Scientist: The target is Immunity protein 10 of a bacterial polymorphic toxin system: MILAPEKLSFRISTTDIEVIYTESNGVKLTVEVQSLDDFRHDKYHAVTFNFSNVAEVKCISLNFSEFNHDEYEISLKIDDPLTYWEQTGINPDPGVYCVTNSELLRDKGLVYDPNNRLNLKHYLIIGYDSYAEVIASKYEFSGI

The starting nanobody, numbered sequentially along its chain, is: EVQLVESGGGLVQAGGSLRLSCVASGINIKKSTLAWYRQPPGNERDWVATIFRRFGSYADSVKGRFTVSRDNAKNTLYLQMNSLEPEDTATYYCWDSTKKIWGQGTLVTVSS

Folding the sequences together gives this model.
């Protein structure tokens, strides 16, 4: 499975992921992050992701030391992540990814979106000890 | 005090396999961005692989042959090297990009 990093200026740096689902407002996902300035000053800030047109949200509380991660690959190849972050303003390992060639979307895409009008994506949000999967059209974030 | 110590290098014939280890102390590797580099004889250090949180990224020359992983309980980074070629001959280094710290290296020699 290939993960495409979302183009974000910060990285998730949290032991906890908060997910709030309501039928009318979809999914709000809150994590602690570090911007580059936060990283340099050993600070953390909260960011809330607001996902639109959510078809599915899945929260997994797992000790990732027990998972084999060899089945995942990050599509972006960077030899010096900190220099890349400093030079581009983009963190190459933000903890928020889009799953390319998602089997879930291949198998259930028409169940979620029978008229094929939502442009659903398969998002993966990874903390230190847990992760969430969100099937949604897009997201915006606030905080920091 | 932060320290990275590589091991597992040695002499191997082409087509063989080796597993390198990098034991870390003074840092918590599950919160670090760690990488493998290699320095062929008479050349500069080249990037080999990076572990991003729980996932690996690889140089094109090693993709499909090498696998990076870690064991957080042992505070250890691994590099599994399969289908080794003479061009893989190098000193292999562990690198922590957050602390800007190198290990002392382990030599891998691949003979034809």
């Amino acid at each position: 499975m290939i993960l495409a990093p979302e183009k974000l200026s910060f990285r998730i740096s949290t032991t906890d992921i908060e997910v709030i689902y309501t039928e009318s407002n979809g999914v709000k996902l809150t994590v602690e992050v570090q911007s580059l300035d936060d990283f340099r000053h050993d600070k953390y800030h909260a960011v809330t992701f607001n996902f639109s047109n959510v078809a599915e949200v899945k929260c997994i509380s797992l000790n990732f030391s027990e998972f084999n991660h060899d089945e995942y690959e990050i599509s972006l190849k960077i030899d010096d992540p900190l220099t890349y972050w400093e030079q581009t303003g983009i963190n190459p390992d933000p903890g928020v990814y889009c799953v390319t060639n998602s089997e879930l979307l291949r198998d259930k895409g028409l169940v979620y979106d029978p008229n094929n009008r939502l442009n659903l994506k398969h998002y993966l949000i990874i903390g230190y000890d847990s992760y969430a999967e969100v099937i949604a059209s897009k997201y915006e974030f606030s905080g920091i | 005090e932060v320290q990275l110590v590589e091991s597992g290098g040695g002499l191997v014939q082409a087509g063989g396999s080796l597993r390198l280890s990098c034991v870390a102390s003074g840092i918590n590797i599950k919160k670090s961005t760690l990488a493998w580099y290699r320095q062929p004889p008479g050349n500069e250090r080249d990037w080999v692989a990076t572990i991003f949180r729980r996932f690996g990224s690889y140089a094109d020359s090693v993709k499909g042959r090498f696998t990076v992983s870690r064991d957080n309980a042992k505070n250890t980074l691994y590099l599994q090297m399969n289908s080794l070629e003479p061009e893989d001959t190098a000193t292999y280094y562990c690198w922590d990009s957050t602390k800007k710290i190198w290990g002392q290296g382990t030599l891998v020699t691949v003979s034809s």

Colleague: All structures here, and all verdicts on binding, are computed rather than measured.

Scientist: What do Thr33Phe in the binder's CDR1 and Arg53Ile in CDR2 do?

Colleague: The pair is predicted to stabilize the complex greatly and becomes the baseline. The starting design has no reliable placement, but now Phe33 meets the target's hydrophobic Phe39, Pro81, Leu82 and Trp85. Ile53 rests on target Tyr128 and hydrogen-bonds through its backbone to target Asp93. Either substitution could be responsible.

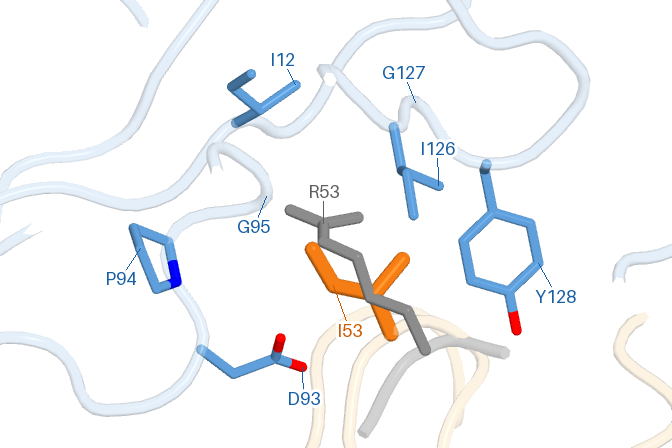
Arg53Ile near target Asp93 and Tyr128, with the old side chain gray, the new one orange and target residues blue. The close-ups each come from a single predicted structure, whose polar contacts are dashed; some don't hold up in repeat predictions, and the text doesn't count them.

Scientist: And Lys30Arg in CDR1 with Phe52Met in CDR2?

Colleague: The predicted effect is positive, so both carry forward. Arg30 keeps lysine's contact with target Tyr128 and adds a salt bridge to Asp129. Flexible Met52 retains phenylalanine's contacts with target Ile74, Pro81 and Asp93 and also reaches Pro92. Binder Arg54 and Phe55 gain hydrogen bonds to that same Asp93.

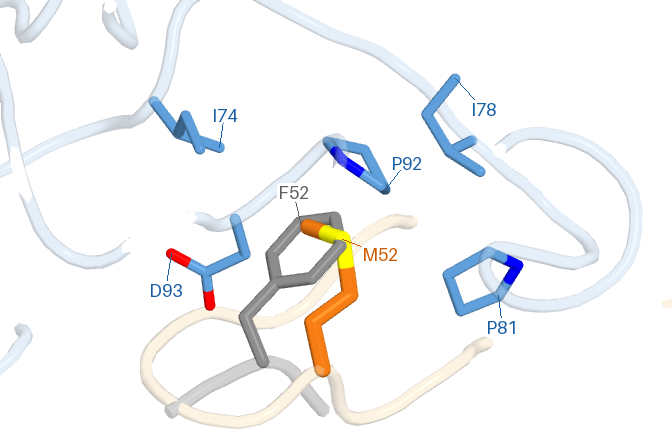
Phe52Met among target Ile74, Pro81, Pro92 and Asp93.

Scientist: What about Phe33Ile and Phe55Leu, plus Ser97Ala and Thr98Arg in CDR3?

Colleague: This variant is computed to be highly unfavorable. Ile33 loses target Pro81 and Leu82, while Leu55 trades target Leu3, Tyr72, Tyr97 and Ile126 for Ile78 and Pro92. Ala97 gains target Phe39 and Arg98 forms a salt bridge with Asp42, but the binder shifts and its Thr50 loses a hydrogen bond to target Asp79. No single cause stands out.

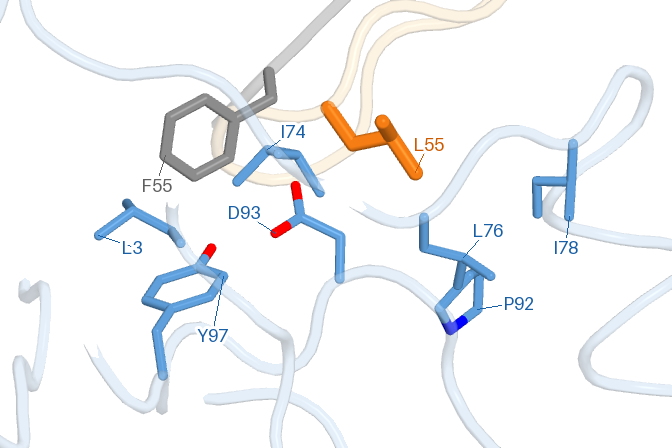
Phe55Leu near target Ile74, Ile78, Pro92 and Asp93.

Scientist: How does Thr50Tyr in CDR2 fare alone?

Colleague: It is expected to be a much weaker binder. Threonine hydrogen-bonds to the target's Asp79 backbone and touches Pro81, whereas tyrosine keeps only Pro81. Binder Phe55 and Ser57 lose hydrogen bonds too, suggesting that the bulky ring disturbs the loop's fit.

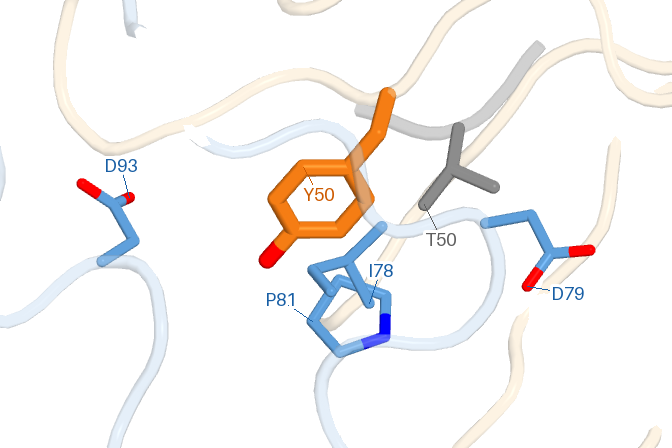
Thr50Tyr beside target Asp79 and Pro81.

Scientist: Suppose we combine Arg54Lys, Phe55Asn, Ser57Asp and Ser97Ala?

Colleague: That is far less likely to bind, by the model, and has no dependable placement. Binder Arg54 normally hydrogen-bonds to the backbones of target Ile12, Asp93 and Ile126, a network lysine's single amine would struggle to reproduce. Asn55 also removes a hydrophobic ring, and Asp57 replaces a serine bonded to target Ile78, so blame is uncertain.

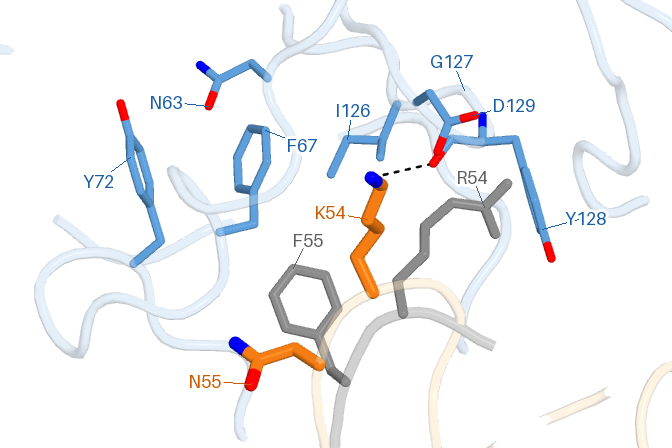
Arg54Lys and Phe55Asn with target Phe67, Tyr72 and Ile126.

Scientist: And Ser57Pro by itself, in CDR2?

Colleague: The predicted effect is negative. Serine hydrogen-bonds to the target's Ile78 backbone, while proline merely rests against Lys77. Binder Trp47 also loses its contact with that Ile78. Proline cannot donate a hydrogen bond and constrains the loop, and either could matter.

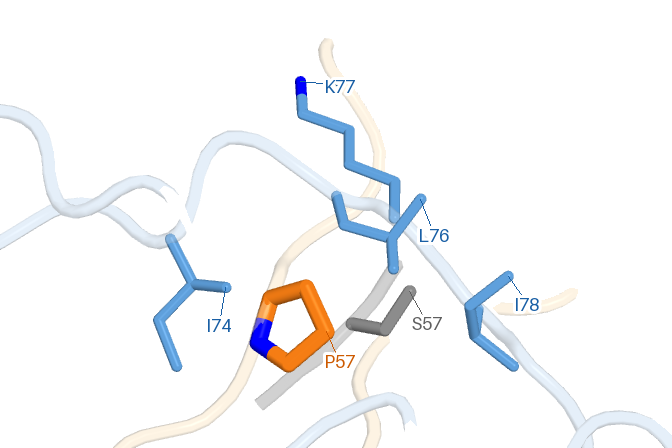
Ser57Pro beside target Lys77 and Ile78.

Scientist: What happens with Arg30Lys, Phe33Thr, Met52Phe and Ser57Ala?

Colleague: They are predicted to destabilize the complex severely, leaving no credible arrangement. Three restore starting residues, giving up the groups that made the salt bridge to target Asp129 and covered the Trp85 patch. Ala57 also removes serine's hydroxyl. Their separate costs are unknown.

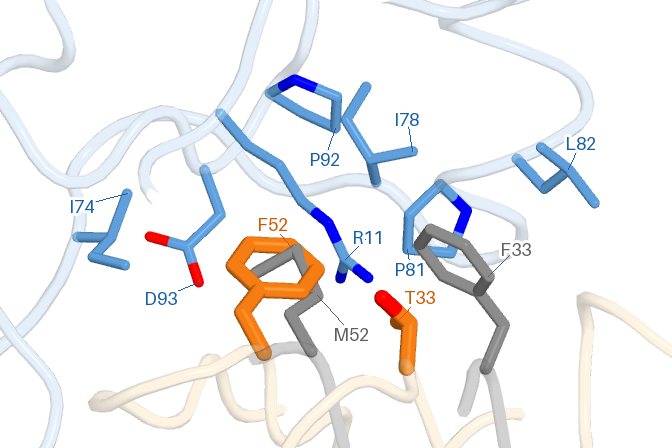
Met52Phe and Phe33Thr near target Ile74, Pro81 and Leu82.

Scientist: How about Phe33Ile with Thr98Gly?

Colleague: That is computed to be unfavorable. Ile33 holds target Phe39 and Pro81 but loses Leu82 and Trp85. Gly98 only grazes target Phe39, which threonine rested on. Thinner coverage of this hydrophobic patch may be the cause, though binder Arg54 also loses a hydrogen bond to target Asp93.

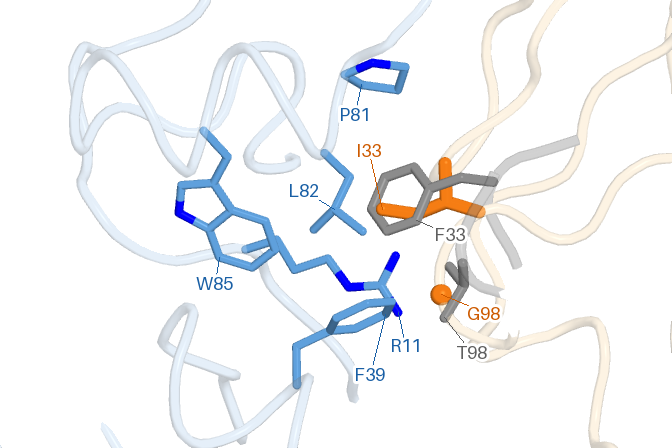
Phe33Ile and Thr98Gly by target Phe39, Pro81, Leu82 and Trp85.

Scientist: What does Thr50Pro do?

Colleague: By the model, it is far less likely to bind, with no trustworthy placement. Proline is compact but cannot donate a hydrogen bond to target Asp79 and may distort the binder's backbone. Smallness alone seems insufficient here.

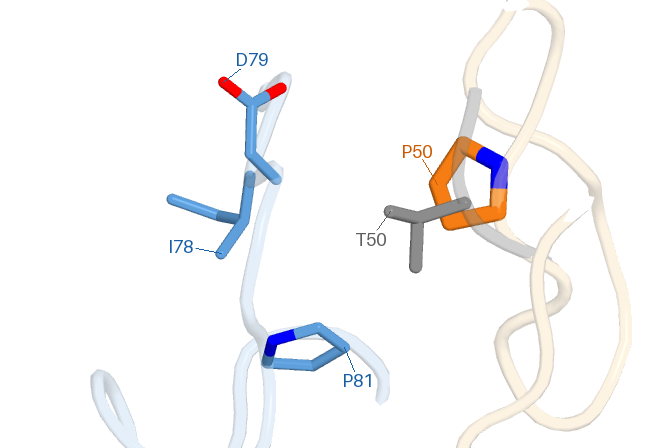
Thr50Pro near target Ile78, Asp79 and Pro81.

Scientist: And Thr50Asp together with Arg54Lys?

Colleague: The predicted effect is strongly negative, again without a reliable arrangement. Asp50 would put negative charge near target Asp79, and Lys54 lacks the guanidinium group suited to bonding with several target backbone sites. Either might be enough.

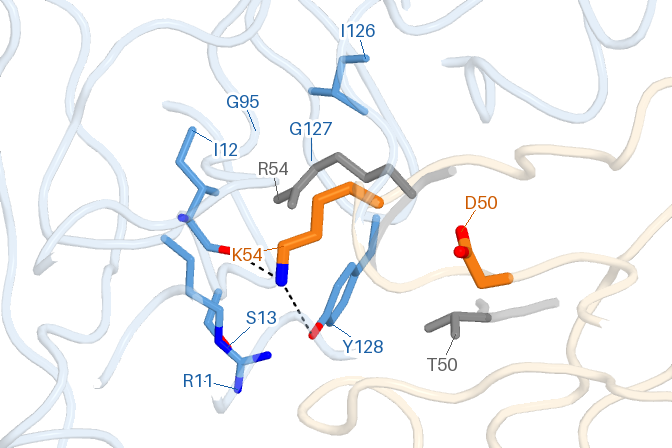
Arg54Lys and Thr50Asp, with target Arg11, Ile12 and Ile126.

Scientist: What about Ile29Val, Phe55Ile, Gly56Leu and Thr98Gly?

Colleague: This is expected to be a stronger binder and becomes the baseline. Leu56 reaches target His69, whereas glycine only brushed Ile74. Ile55 covers less than phenylalanine but keeps target Tyr72, Ile74 and the hydrogen bond to Asp93. Position 29 makes no lasting contact either way, and Gly98 loses target Phe39. The added leucine contact may help, but it is never tested alone.

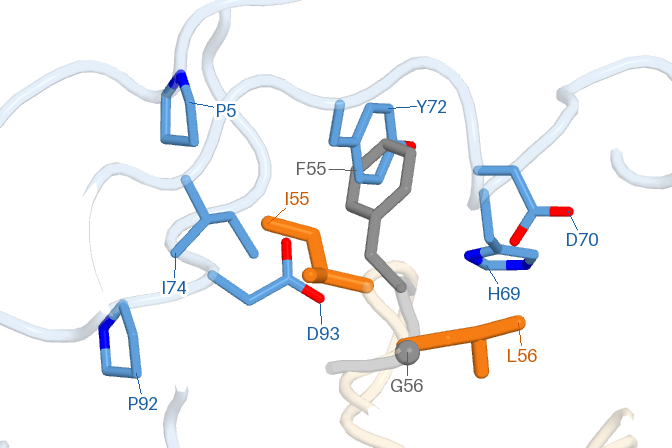
Phe55Ile and Gly56Leu near target His69, Tyr72, Ile74 and Asp93.

Scientist: How do Ile53Val and Ser57Tyr compare with that?

Colleague: They are computed to be very unfavorable. Val53 preserves isoleucine's contacts with target Arg11, Tyr128 and Asp93. Tyr57 gains packing on target Ile74, Leu76 and Lys77 and hydrogen-bonds to Leu76 instead of Ile78, while binder Trp47 loses target Lys77. That rearrangement makes tyrosine the likelier cause, despite its extra contacts.

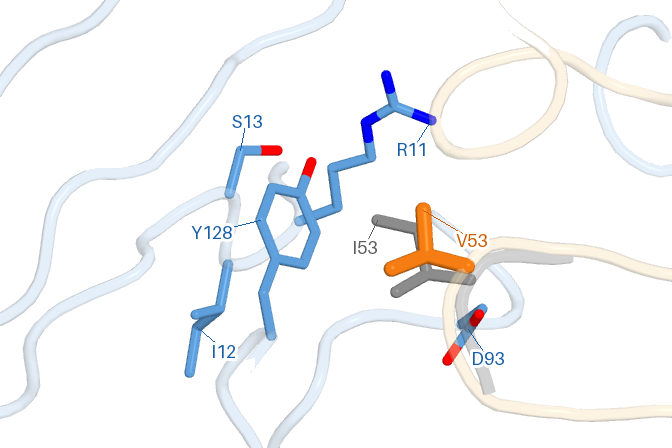
Ile53Val near target Arg11, Asp93 and Tyr128.

Scientist: And Arg30Lys alone?

Colleague: It is predicted to destabilize the complex. Both side chains lie against target Tyr128, and neither shows a salt bridge in this comparison, so the contacts don't explain it. Arginine's flat guanidinium may suit the aromatic ring better.

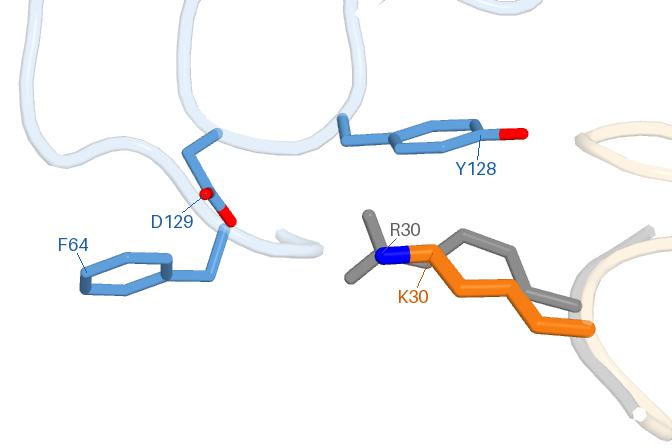
Arg30Lys beside target Tyr128 and Asp129.

Scientist: What does Phe33Gln do?

Colleague: The predicted effect is about neutral, and the baseline keeps phenylalanine. Gln33 retains only target Pro81, losing Arg11, Phe39, Leu82 and Trp85. However, binder Tyr37 gains a hydrogen bond to target Asp79, and binder Thr50 switches its bond to target Ile78. These may compensate, so the ring appears replaceable here.

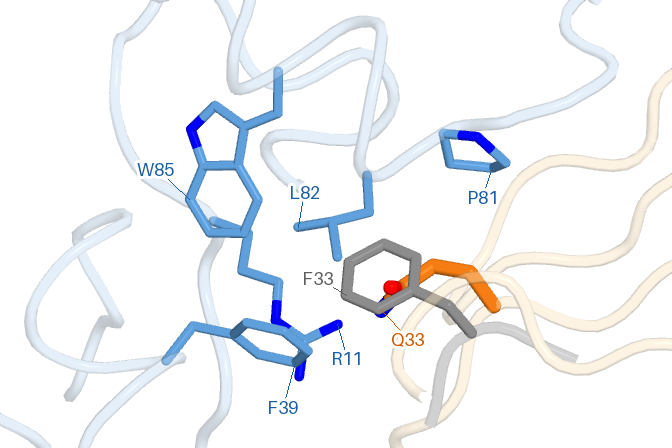
Phe33Gln facing target Arg11, Phe39, Pro81, Leu82 and Trp85.

Scientist: And Ser32Gly in CDR1?

Colleague: It is more likely to bind, by the model, and is kept. Neither residue touches the target consistently, so the effect is probably indirect, perhaps through glycine's backbone freedom. Binder Met52 exchanges target Pro92 for Ile78, and binder Arg54 gains packing against target Asp93.

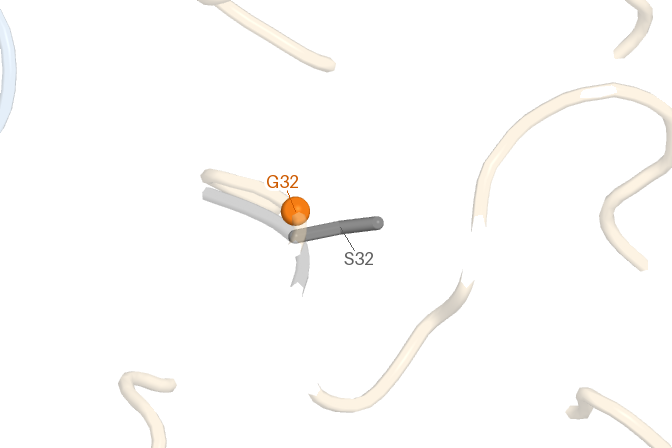
Ser32Gly, with no target residue close enough to draw.

Scientist: Which design is best overall?

Colleague: That last variant, which is expected to be a far stronger binder than the start and has a confidently modelled interface: EVQLVESGGGLVQAGGSLRLSCVASGINVRKGFLAWYRQPPGNERDWVATIMIRILSYADSVKGRFTVSRDNAKNTLYLQMNSLEPEDTATYYCWDSGKKIWGQGTLVTVSS

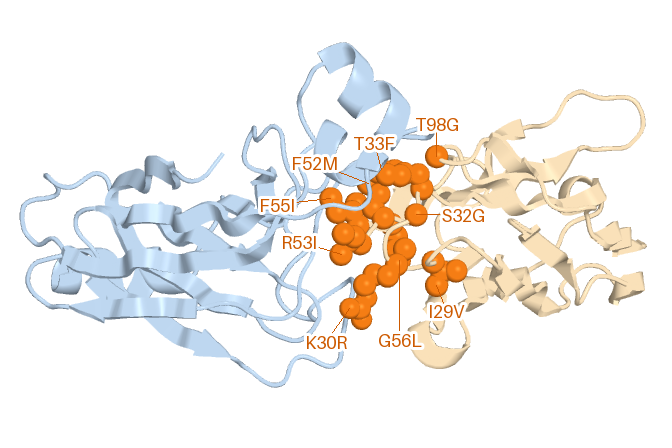
The final complex, with the target pale blue, the binder pale orange and side chains differing from the start as orange spheres.

Scientist: So what does this target want from a binder?

Colleague: The predictions favor a CDR2 that combines hydrogen bonds to the target's backbone with hydrophobic packing. Binder Thr50 and Ser57 suit target Leu76, Ile78 and Asp79 as small hydroxyl-bearing residues. Arg54 links target Ile12, Asp93 and Ile126, flanked by nonpolar Met52, Ile53 and Ile55, with Leu56 accepted alongside.

In CDR1, they favor Arg30 against target Tyr128, with salt bridges to Glu66 and Asp129 in the final model, and glycine at 32. Phe33 covers the target's Trp85 patch, although glutamine does about as well. The binder's framework adds Trp47 packing and salt bridges from Asp60 to target Lys77 and Arg70 to target Glu66.

The predictions argue against tyrosine or proline at binder position 50, proline at 57 and lysine at 30. Ile33, Asp50, Lys54 and Tyr57 also look risky, though they appear only alongside other substitutions.